Substitutions in a minibinder against a Chromatiaceae DNA primase

This site on a Chromatiaceae DNA primase asks a binder to meet several kinds of chemistry at once. A helix near the N-terminus mixes nonpolar side chains with positive charges, while a neighbouring strand and loop offer backbone hydrogen bonds, tryptophan rings and charges of both signs.

Target sequence: MTTTPTKIYLAWLLRDAGTVELCHMGERGPLGIAWLDDVDQLLAQARDKAKTGNLFTTLHRIDPAALRDYIAEQRQVDPRKQPRTPDQAVTRFTRLFFDFDPVRPKGASSTDAELADAEIRAKGLRDKLLALDWPMPLTAMSGNGWHLQYRTALPNTLETTEQLRAIYQGLHGELSDDVVEFDRSVRNPARLCALYGSVKRKGQNAQDRPHRQSQCWIPSDWRQVHPRQVAALADYYARQPSTTRSNAAQAPQEPRTAVRVSGKGDYASLDVVRWFEAHDAYVGHLDGHKHGVRCPWSSEHSSPSPRSGSDSIIFEADGGWPGFHCHHAHCAGRDIRDVMRLWGDADAYCSSEFQPRRAA

Starting minibinder, 81 residues: MEKKDFERLLGELKEKLSKDIDEKIVEEVIDLLRENFDKKYKKNFDKNTDEQRMESLEQSAFVLTELIREGRPDEFDKYII

A model of the two together, with the target as the first chain:
């Protein structure tokens, strides 16, 4: 592989991130994980691994001490374990990362036409944000879609998480259709992003759906998106009417647009993340709409559940009620309704009141 | 941004680069950045602090240095926009 595009990108990335995870991903999961803070070392490892699988990095600033402590904890459970970067080890978001994925057959690379549709959508958002005095982002063709990366500096706090939830849900609703999807799942702190300059491999390498070398274009303007600009965009989307209301509008800033239900709530509007946080049971984001939590019945488990580790999963609502799953034997058959019965206060975390009359 | 302010930043950049990079390459980098003032920096730097402007020029200089060493300085626009 020619190394100059990747070297240029890594220099841009590491200037803000310091240390990143390099993840070599195979079809069955990670083939290798390393944390590196040097462009030449990263490039050497990327070159060594470039002929198979896919290469990714994290984007955001990692606390080395927090990372070391997490790895040591994981290796006490399994000495051979090589875990990925946990979200909690990230101290600061260095980018706003937007991912445009053209709608296509599952497991397939994009066609040129599908890729062009994602390009138009991504550049459309870029132009709108430029008109709002946002700086130019890094723009990238990721292999099967298009990316924008805006330089920023946001602390990894609950407030930022709520702002990003509002922004990503709002952008998903505004920019997604049956042609291109704005990926709302890429907002977590330890998110993997393609290593630009590497080949993206998905499905068969076909003439109309080839495996493509990704590439990026770095802005000449190194201005950051200011935290006030991020907050303004989050506020804008928090005020918009939506079928999937943003949880950031309900955060500690007060539930002005959310219904504080004194009676029965509409559980399709239950903010399950906020609800579990209120019960000191939230652990961290896992993937997509999934979050790790401590089981409400953890005292009944035969093994102790550490406060820093999850033993159960919740699923954010996506067109229906949120979900709960714990795979421990004594929790067999328990779901979100059982948690509602146990805690009794779910109605207070719904943004909509239940309306039995829905007939046309 | 005024040309005289840009030239001051190029002077500062030249001193930084000369510590670690061959003088002939540094001169070519500075010349190429100067040629790109109107296209890439004049308007874009209006909203930047001098620190942000220098960070941006250092990034551009890194790209130009790599391209010059590979004999491809004419490909700058393929990487920096």
């Amino acid at each position: 592989m020619t190394t100059t595009p990747t070297k240029i990108y890594l220099a841009w990335l590491l200037r803000d991130a310091g240390t990143v995870e390099l993840c070599h991903m195979g079809e069955r999961g990670p083939l290798g994980i390393a944390w590196l803070d040097d462009v030449d070392q990263l490039l050497a490892q990327a070159r060594d691994k470039a002929k198979t699988g896919n290469l990714f990095t994290t984007l955001h600033r990692i606390d080395p001490a927090a990372l070391r402590d997490y790895i040591a904890e994981q290796r006490q459970v399994d000495p051979r374990k090589q875990p990925r970067t946990p979200d909690q080890a990230v101290t600061r978001f260095t980018r706003l990362f937007f991912d445009f994925d053209p709608v296509r057959p599952k497991g397939a690379s994009s066609t040129d036409a599908e890729l062009a549709d994602a390009e138009i959508r991504a550049k459309g958002l870029r132009d709108k944000l430029l008109a709002l005095d946002w700086p130019m982002p890094l723009t990238a063709m990721s292999g099967n879609g298009w990316h924008l990366q805006y330089r920023t500096a946001l602390p990894n706090t609950l407030e930022t998480t709520e702002q990003l939830r509002a922004i990503y849900q709002g952008l998903h609703g505004e920019l997604s259709d049956d042609v291109v999807e704005f990926d709302r799942s890429v907002r977590n702190p330890a998110r993997l992003c393609a290593l630009y300059g590497s080949v993206k491999r998905k499905g068969q390498n076909a003439q109309d759906r080839p495996h493509r070398q990704s590439q990026c274009w770095i802005p000449s303007d190194w201005r950051q998106v200011h935290p006030r600009q991020v907050a303004a965009l989050a506020d804008y989307y928090a005020r918009q009417p939506s079928t999937t209301r943003s949880n950031a509008a309900q955060a500690p800033q007060e539930p002005r647009t959310a219904v504080r239900v004194s009676g029965k709530g509409d559980y399709a509007s239950l903010d399950v993340v906020r609800w579990f946080e209120a019960h000191d049971a939230y652990v961290g984001h896992l993937d997509g709409h999934k979050h790790g939590v401590r089981c409400p019945w953890s005292s009944e488990h035969s093994s102790p559940s550490p406060r820093s580790g999850s033993d159960s999963i919740i699923f954010e609502a996506d067109g229906g009620w949120p979900g709960f799953h714990c795979h421990h034997a004594h929790c067999a058959g328990r779901d979100i309704r059982d948690v509602m019965r146990l805690w009794g206060d779910a109605d207070a975390y719904c943004s909509s009141e239940f309306q039995p009359r829905r007939a046309a | 941004m005024e040309k005289k302010d840009f030239e001051r930043l190029l002077g500062e950049l030249k001193e930084k680069l000369s510590k670690d990079i061959d003088e002939k390459i540094v001169e070519e980098v500075i010349d190429l950045l100067r040629e790109n003032f109107d296209k890439k920096y004049k308007k874009n730097f209006d909203k930047n602090t001098d620190e942000q402007r220098m960070e941006s020029l250092e990034q551009s200089a890194f790209v130009l240095t790599e391209l010059i060493r590979e004999g491809r300085p004419d490909e700058f626009d393929k990487y920096i926009i």

Every structure and binding effect here is computed rather than measured. Residues cited from 40 to 81 belong to the binder, and all others to the target.

At the start, the binder's third helix runs from target Trp222 to Thr4, its second helix meets the target loop around Ser220, and its tail pairs with the backbone of target Ile218 and Ser220. Each round modifies the incumbent, the best design so far.

In round 1, the predicted verdict on Asn48→Thr + Ser56→Tyr is greatly reduced binding. Asn48, in the loop before the third helix, hydrogen-bonds to target Asp221, whereas threonine only grazes Arg223. Tyr56 lies against target Ser220 and Trp222 but loses serine's bond to the Trp222 backbone. Binder Lys40 and Ile81 also give up backbone hydrogen bonds to Ser220. The cost cannot be assigned to either substitution alone, and both are dropped.

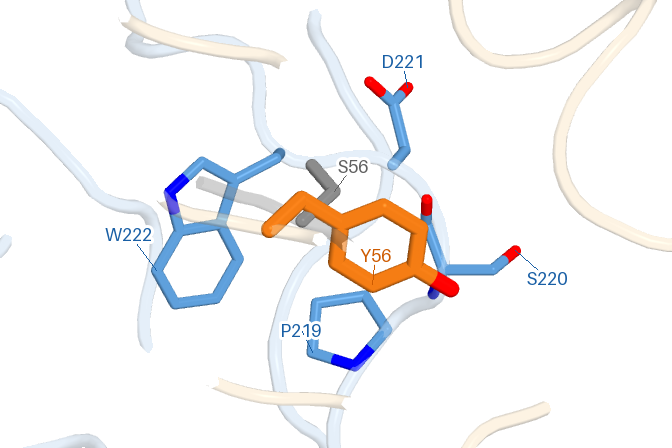
Ser56→Tyr beside target Ser220, Asp221 and Trp222, with the old side chain gray, the new one orange and target residues blue. In every panel, a dashed line is a polar contact in that particular model; some don't hold up in repeat predictions, and the text doesn't count them.

Upon Lys47→Glu in round 2, the complex is predicted to form about as readily. Reversing this charge on the second helix removes a salt bridge to target Asp133 and most of the contact with Arg223, so these interactions appear dispensable here. The starting design remains the incumbent.

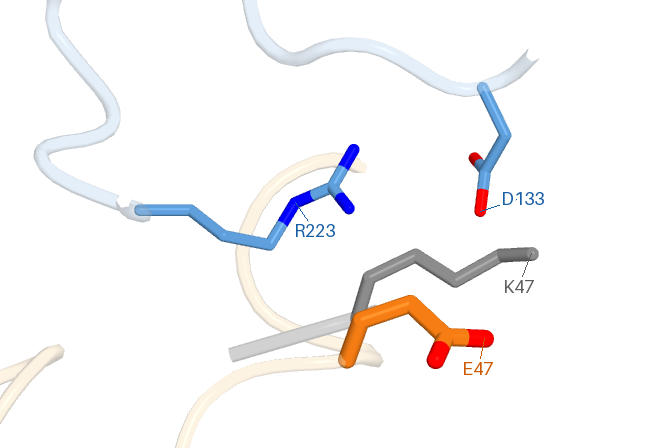
Lys47→Glu with target Asp133 and Arg223.

With Ser56→Phe in place in round 3, modelled binding is about the same as the incumbent's. This third-helix position trades hydrogen bonds to the backbone of target Ser220 and Trp222 for ring packing against the same residues, perhaps an even exchange. Bulk at 56 is therefore unlikely to explain round 1 by itself. Ser56 stays.

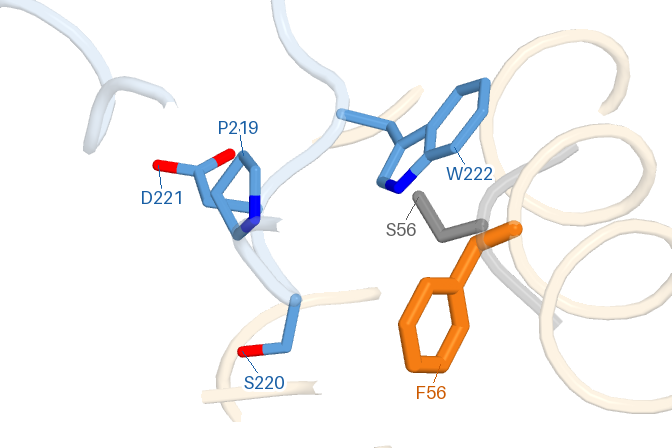
Ser56→Phe beside target Pro219, Ser220, Asp221 and Trp222.

In round 4, the computed verdict on Ser56→Phe + Ile81→Glu is reduced binding. Phe56 packs as it does alone, which points to the C-terminal substitution. Glu81 gains a salt bridge to target Arg126 and a hydrogen bond to Thr139, but loses isoleucine's backbone bonds to Ser220, and binder Ile80 leaves that serine too. The new polar contacts apparently do not repay the loosened tail. Neither substitution is kept.

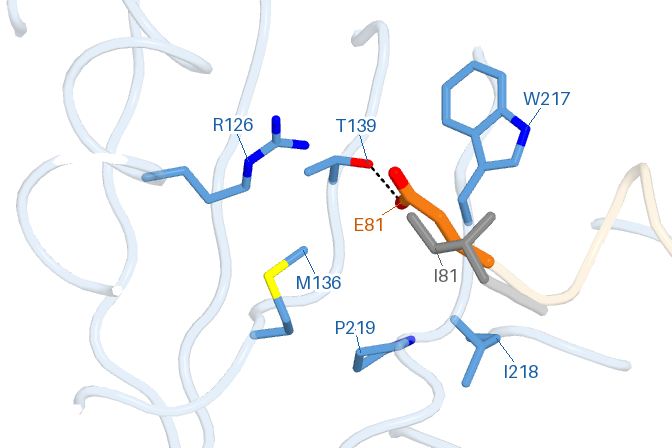
Ile81→Glu among target Arg126, Thr139, Trp217 and Ile218.

Upon Glu66→Trp in round 5, the complex is expected to form about as readily. On the third helix, Glu66 both rests against target Lys7 and pairs with its charge, while tryptophan keeps only the packing. Nearby, binder Arg72 replaces Glu70 as the hydrogen-bond partner of target Thr4. The salt bridge seems replaceable, but the incumbent stands.

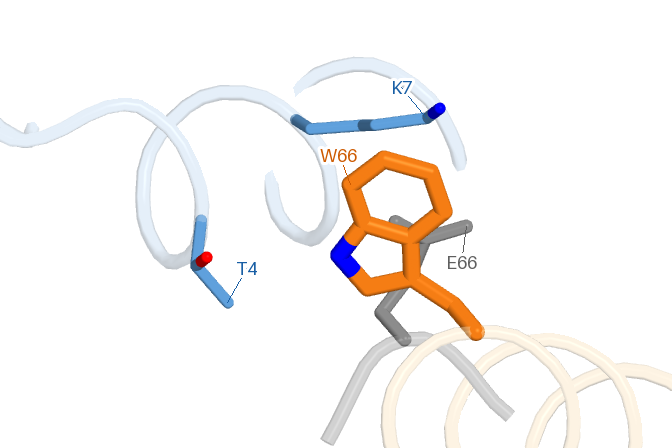
Glu66→Trp with target Thr4 and Lys7.

With Leu67→Trp in place in round 6, predicted binding is far weaker than the incumbent's. Leu67, on the third helix, hardly reaches target Thr4, and tryptophan finds no lasting target contact. Elsewhere, binder Tyr79 loses its packing against target Ile8, among other shifts. The large ring may act indirectly, by disturbing how the helix and tail sit together. Leu67 stays.

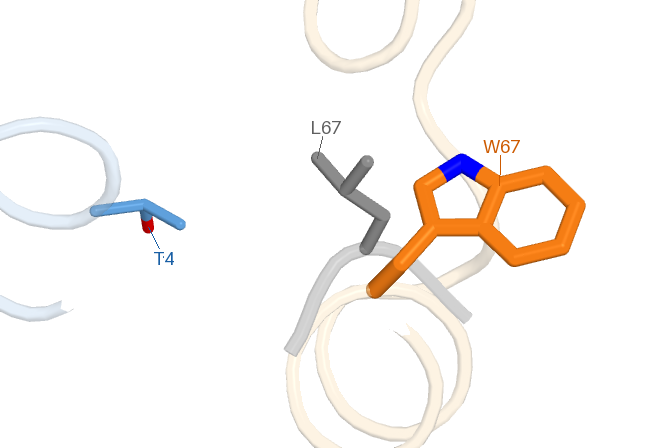
Leu67→Trp near target Thr4.

In round 7, the predicted verdict on Lys78→Asn is greatly improved binding. Either side chain at this tail position only brushes target Cys216 and Trp217. Farther off, binder Asn48 gains a hydrogen bond to the backbone of target Trp222, and Gln52 and Ser56 settle against that residue. There are losses too, including the salt bridge from binder Glu55 to target Arg151, and the contacts do not clearly explain so large a gain. This variant becomes the incumbent.

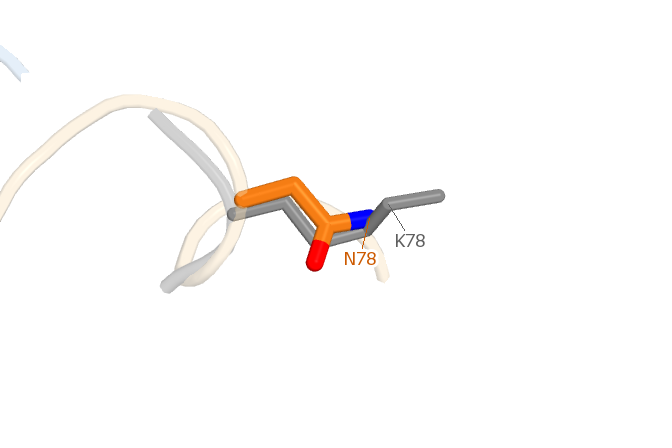
Lys78→Asn, with no target residue close enough to be drawn.

Upon Asn44→Asp in round 8, the modelled complex forms far less readily. Asn44, on the second helix, hydrogen-bonds to target Ser220. Aspartate loses that bond and sets a negative charge against target Asp221, while binder Asn48 lets go of the Trp222 backbone. Since the side chain's shape scarcely changes, repulsion is the likely cause. The substitution is dropped.

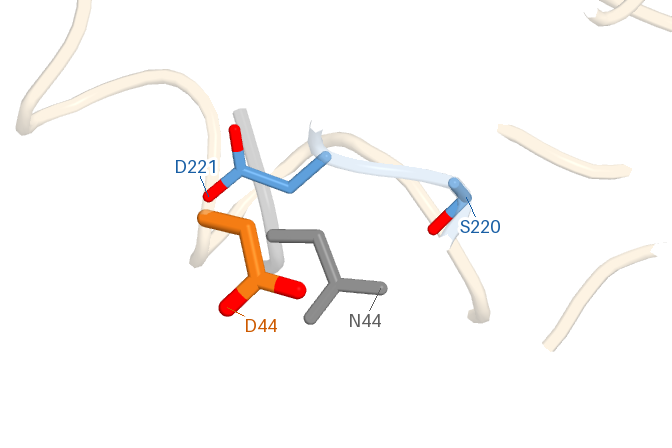
Asn44→Asp beside target Ser220 and Asp221.

With Asn44→Val + Gln52→Tyr in place in round 9, computed binding is stronger than the incumbent's. Valine also gives up the bond to target Ser220, but touches Asp221 without bringing a charge, which supports the repulsion reading of round 8. Tyr52, early in the third helix, lies against target Trp222 and Arg223 as glutamine does, offering them a broader, aromatic face. Their separate contributions are unknown, and both join Asn78 in the new incumbent.

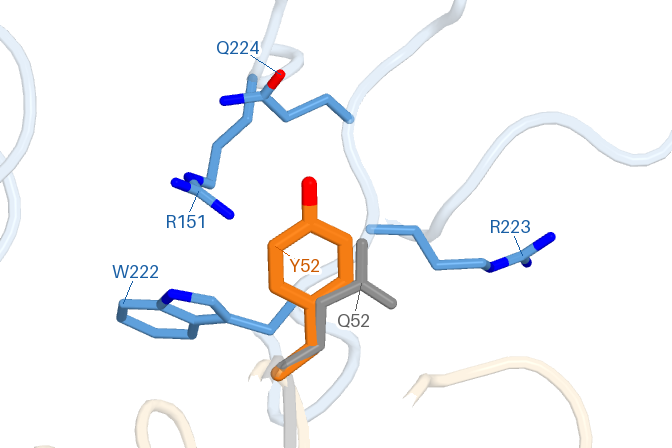
Gln52→Tyr with target Arg151, Trp222, Arg223 and Gln224.

In round 10, the predicted verdict on Glu55→Phe is essentially unchanged binding. This third-helix position loses its hydrogen bond to target Trp222, keeps its packing there and adds contact with Arg15. The extra surface may offset the lost bond. Glu55 stays.

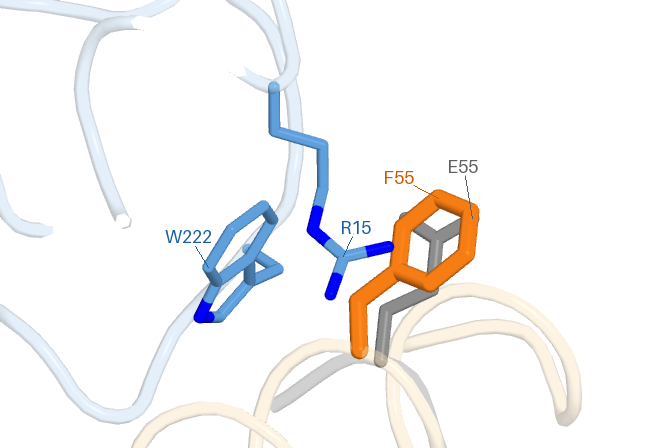
Glu55→Phe with target Arg15 and Trp222.

Upon Ile81→Pro in round 11, the complex is predicted to form far less readily. Ile81 rests on target Trp217 and pairs its backbone with Ile218 and Ser220. The proline variant cannot be placed reliably on the target, so its contacts are unknown. Proline lacks an amide hydrogen and restricts the chain, which plausibly spoils the pairing. Ile81 is retained.

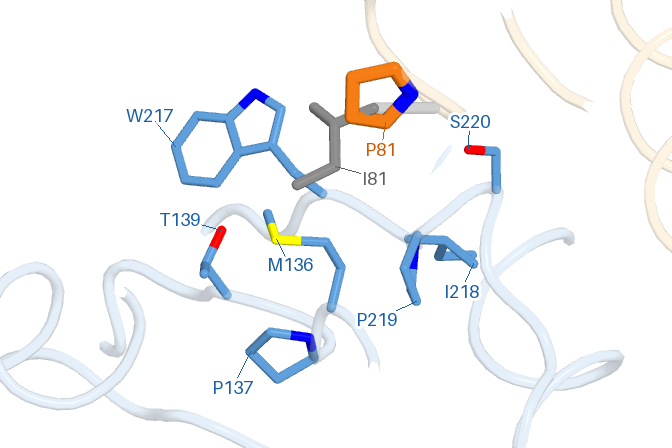
Ile81→Pro with target Thr139, Trp217, Ile218 and Ser220.

With Phe45→Tyr in place in round 12, modelled binding is far weaker than the incumbent's. Phe45, on the second helix, makes only glancing contact with target Ser220. Tyr45 meets Arg223 and bonds through its backbone to Asp221, but binder Lys47 loses Asp133 and Arg223, and Asn48 loses the Trp222 backbone. Given round 2, the Lys47 losses seem insufficient as a cause; the added hydroxyl may instead shift how this helix sits. Phe45 stays.

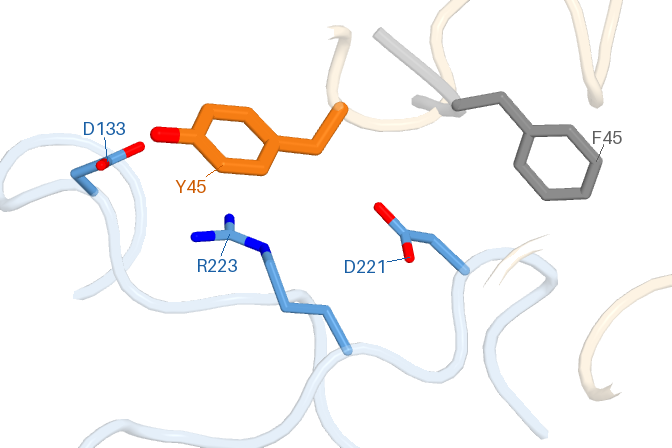
Phe45→Tyr near target Asp133, Asp221 and Arg223, with the old binder laid onto the new pose.

In round 13, the computed verdict on Gln59→Phe is improved binding. From the third helix, glutamine touches target Trp12 and Trp222 and hydrogen-bonds to the Ile8 backbone. Phenylalanine forgoes that bond and nestles among Ile8, Ala11, Trp12, Ile218 and Trp222, and the salt bridge from binder Glu55 to target Arg151 returns. A ring probably suits this nonpolar pocket better than an amide does. Phe59 is carried into the new incumbent.

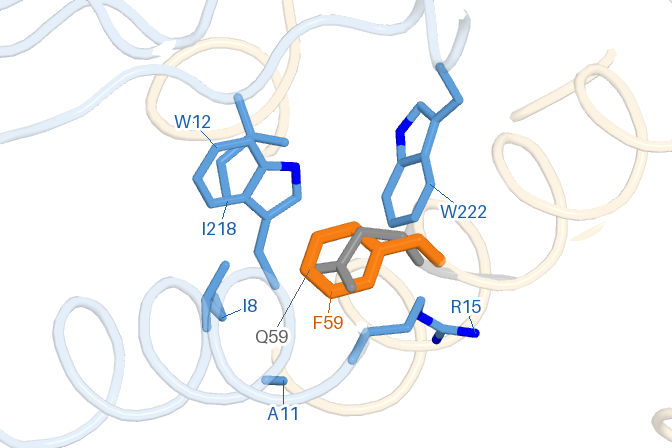
Gln59→Phe among target Ile8, Ala11, Trp12, Ile218 and Trp222.

Upon Lys47→Asp + Phe59→Ile in round 14, the complex is expected to form less readily. Asp47 replaces the salt bridge to target Asp133 with a like charge close by. Ile59 touches Arg15 and Trp222 but no longer reaches Ile8, Ala11, Trp12 or Ile218. The tolerance of Glu47 in round 2 suggests that the vacated pocket matters more, although repulsion may contribute. Both are dropped.

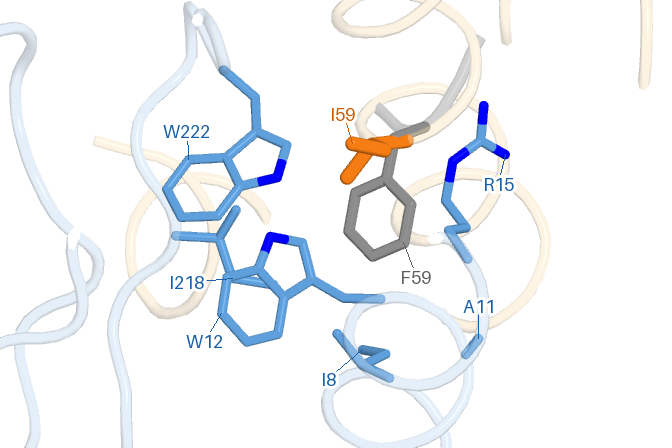
Phe59→Ile among target Ile8, Ala11, Trp12, Arg15, Ile218 and Trp222.

With Glu55→Val in place in round 15, predicted binding is about the same as the incumbent's. Valine loses the salt bridge to target Arg151 but still leans on Trp222. As in round 10, the charge at 55 appears optional, and the incumbent stands.

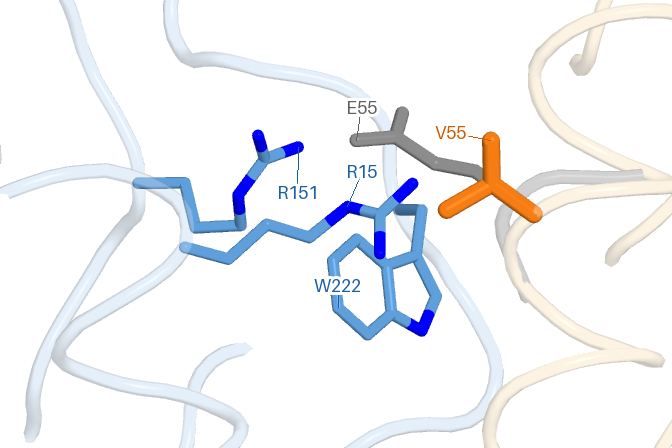
Glu55→Val with target Arg15, Arg151 and Trp222.

The best design overall is the round 13 variant, carrying Asn44→Val + Gln52→Tyr + Gln59→Phe + Lys78→Asn. It is predicted to bind far better than the start, and its interface is modelled with confidence.

Final sequence: MEKKDFERLLGELKEKLSKDIDEKIVEEVIDLLRENFDKKYKKVFDKNTDEYRMESLEFSAFVLTELIREGRPDEFDNYII

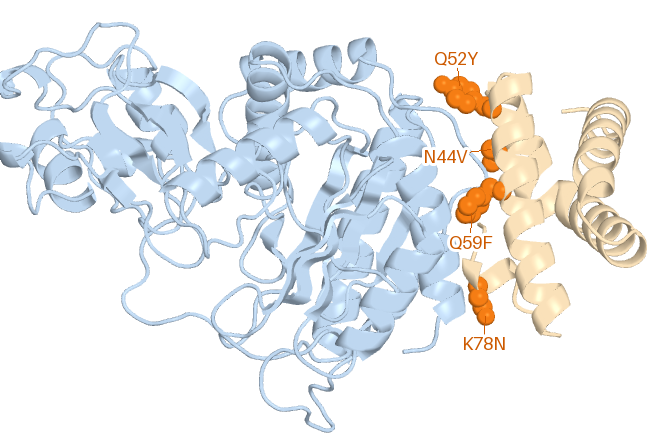
The whole final complex, with the target pale blue, the binder pale orange and the side chains that differ from the start as orange spheres.

Against this target, the predictions favor a nonpolar centre on the binder's third helix: an aromatic ring at 59 reaching target Trp12, Ile218 and Trp222, alongside Phe62 and Val63, untested here, on Ile8. They favor a tail whose Tyr79 and Ile81 pair with the target backbone, with isoleucine rather than proline or, apparently, glutamate at 81, and asparagine over lysine at 78. Beside the target loop, they favor uncharged Val44 together with aromatic Tyr52.

The salt bridges from binder positions 47, 55 and 66 can each be exchanged with little predicted effect. The changes to avoid are a negative charge at 44 next to target Asp221, the pairing of Thr48 with Tyr56, and enlarging Phe45 to tyrosine or Leu67 to tryptophan, even though those two residues scarcely meet the target.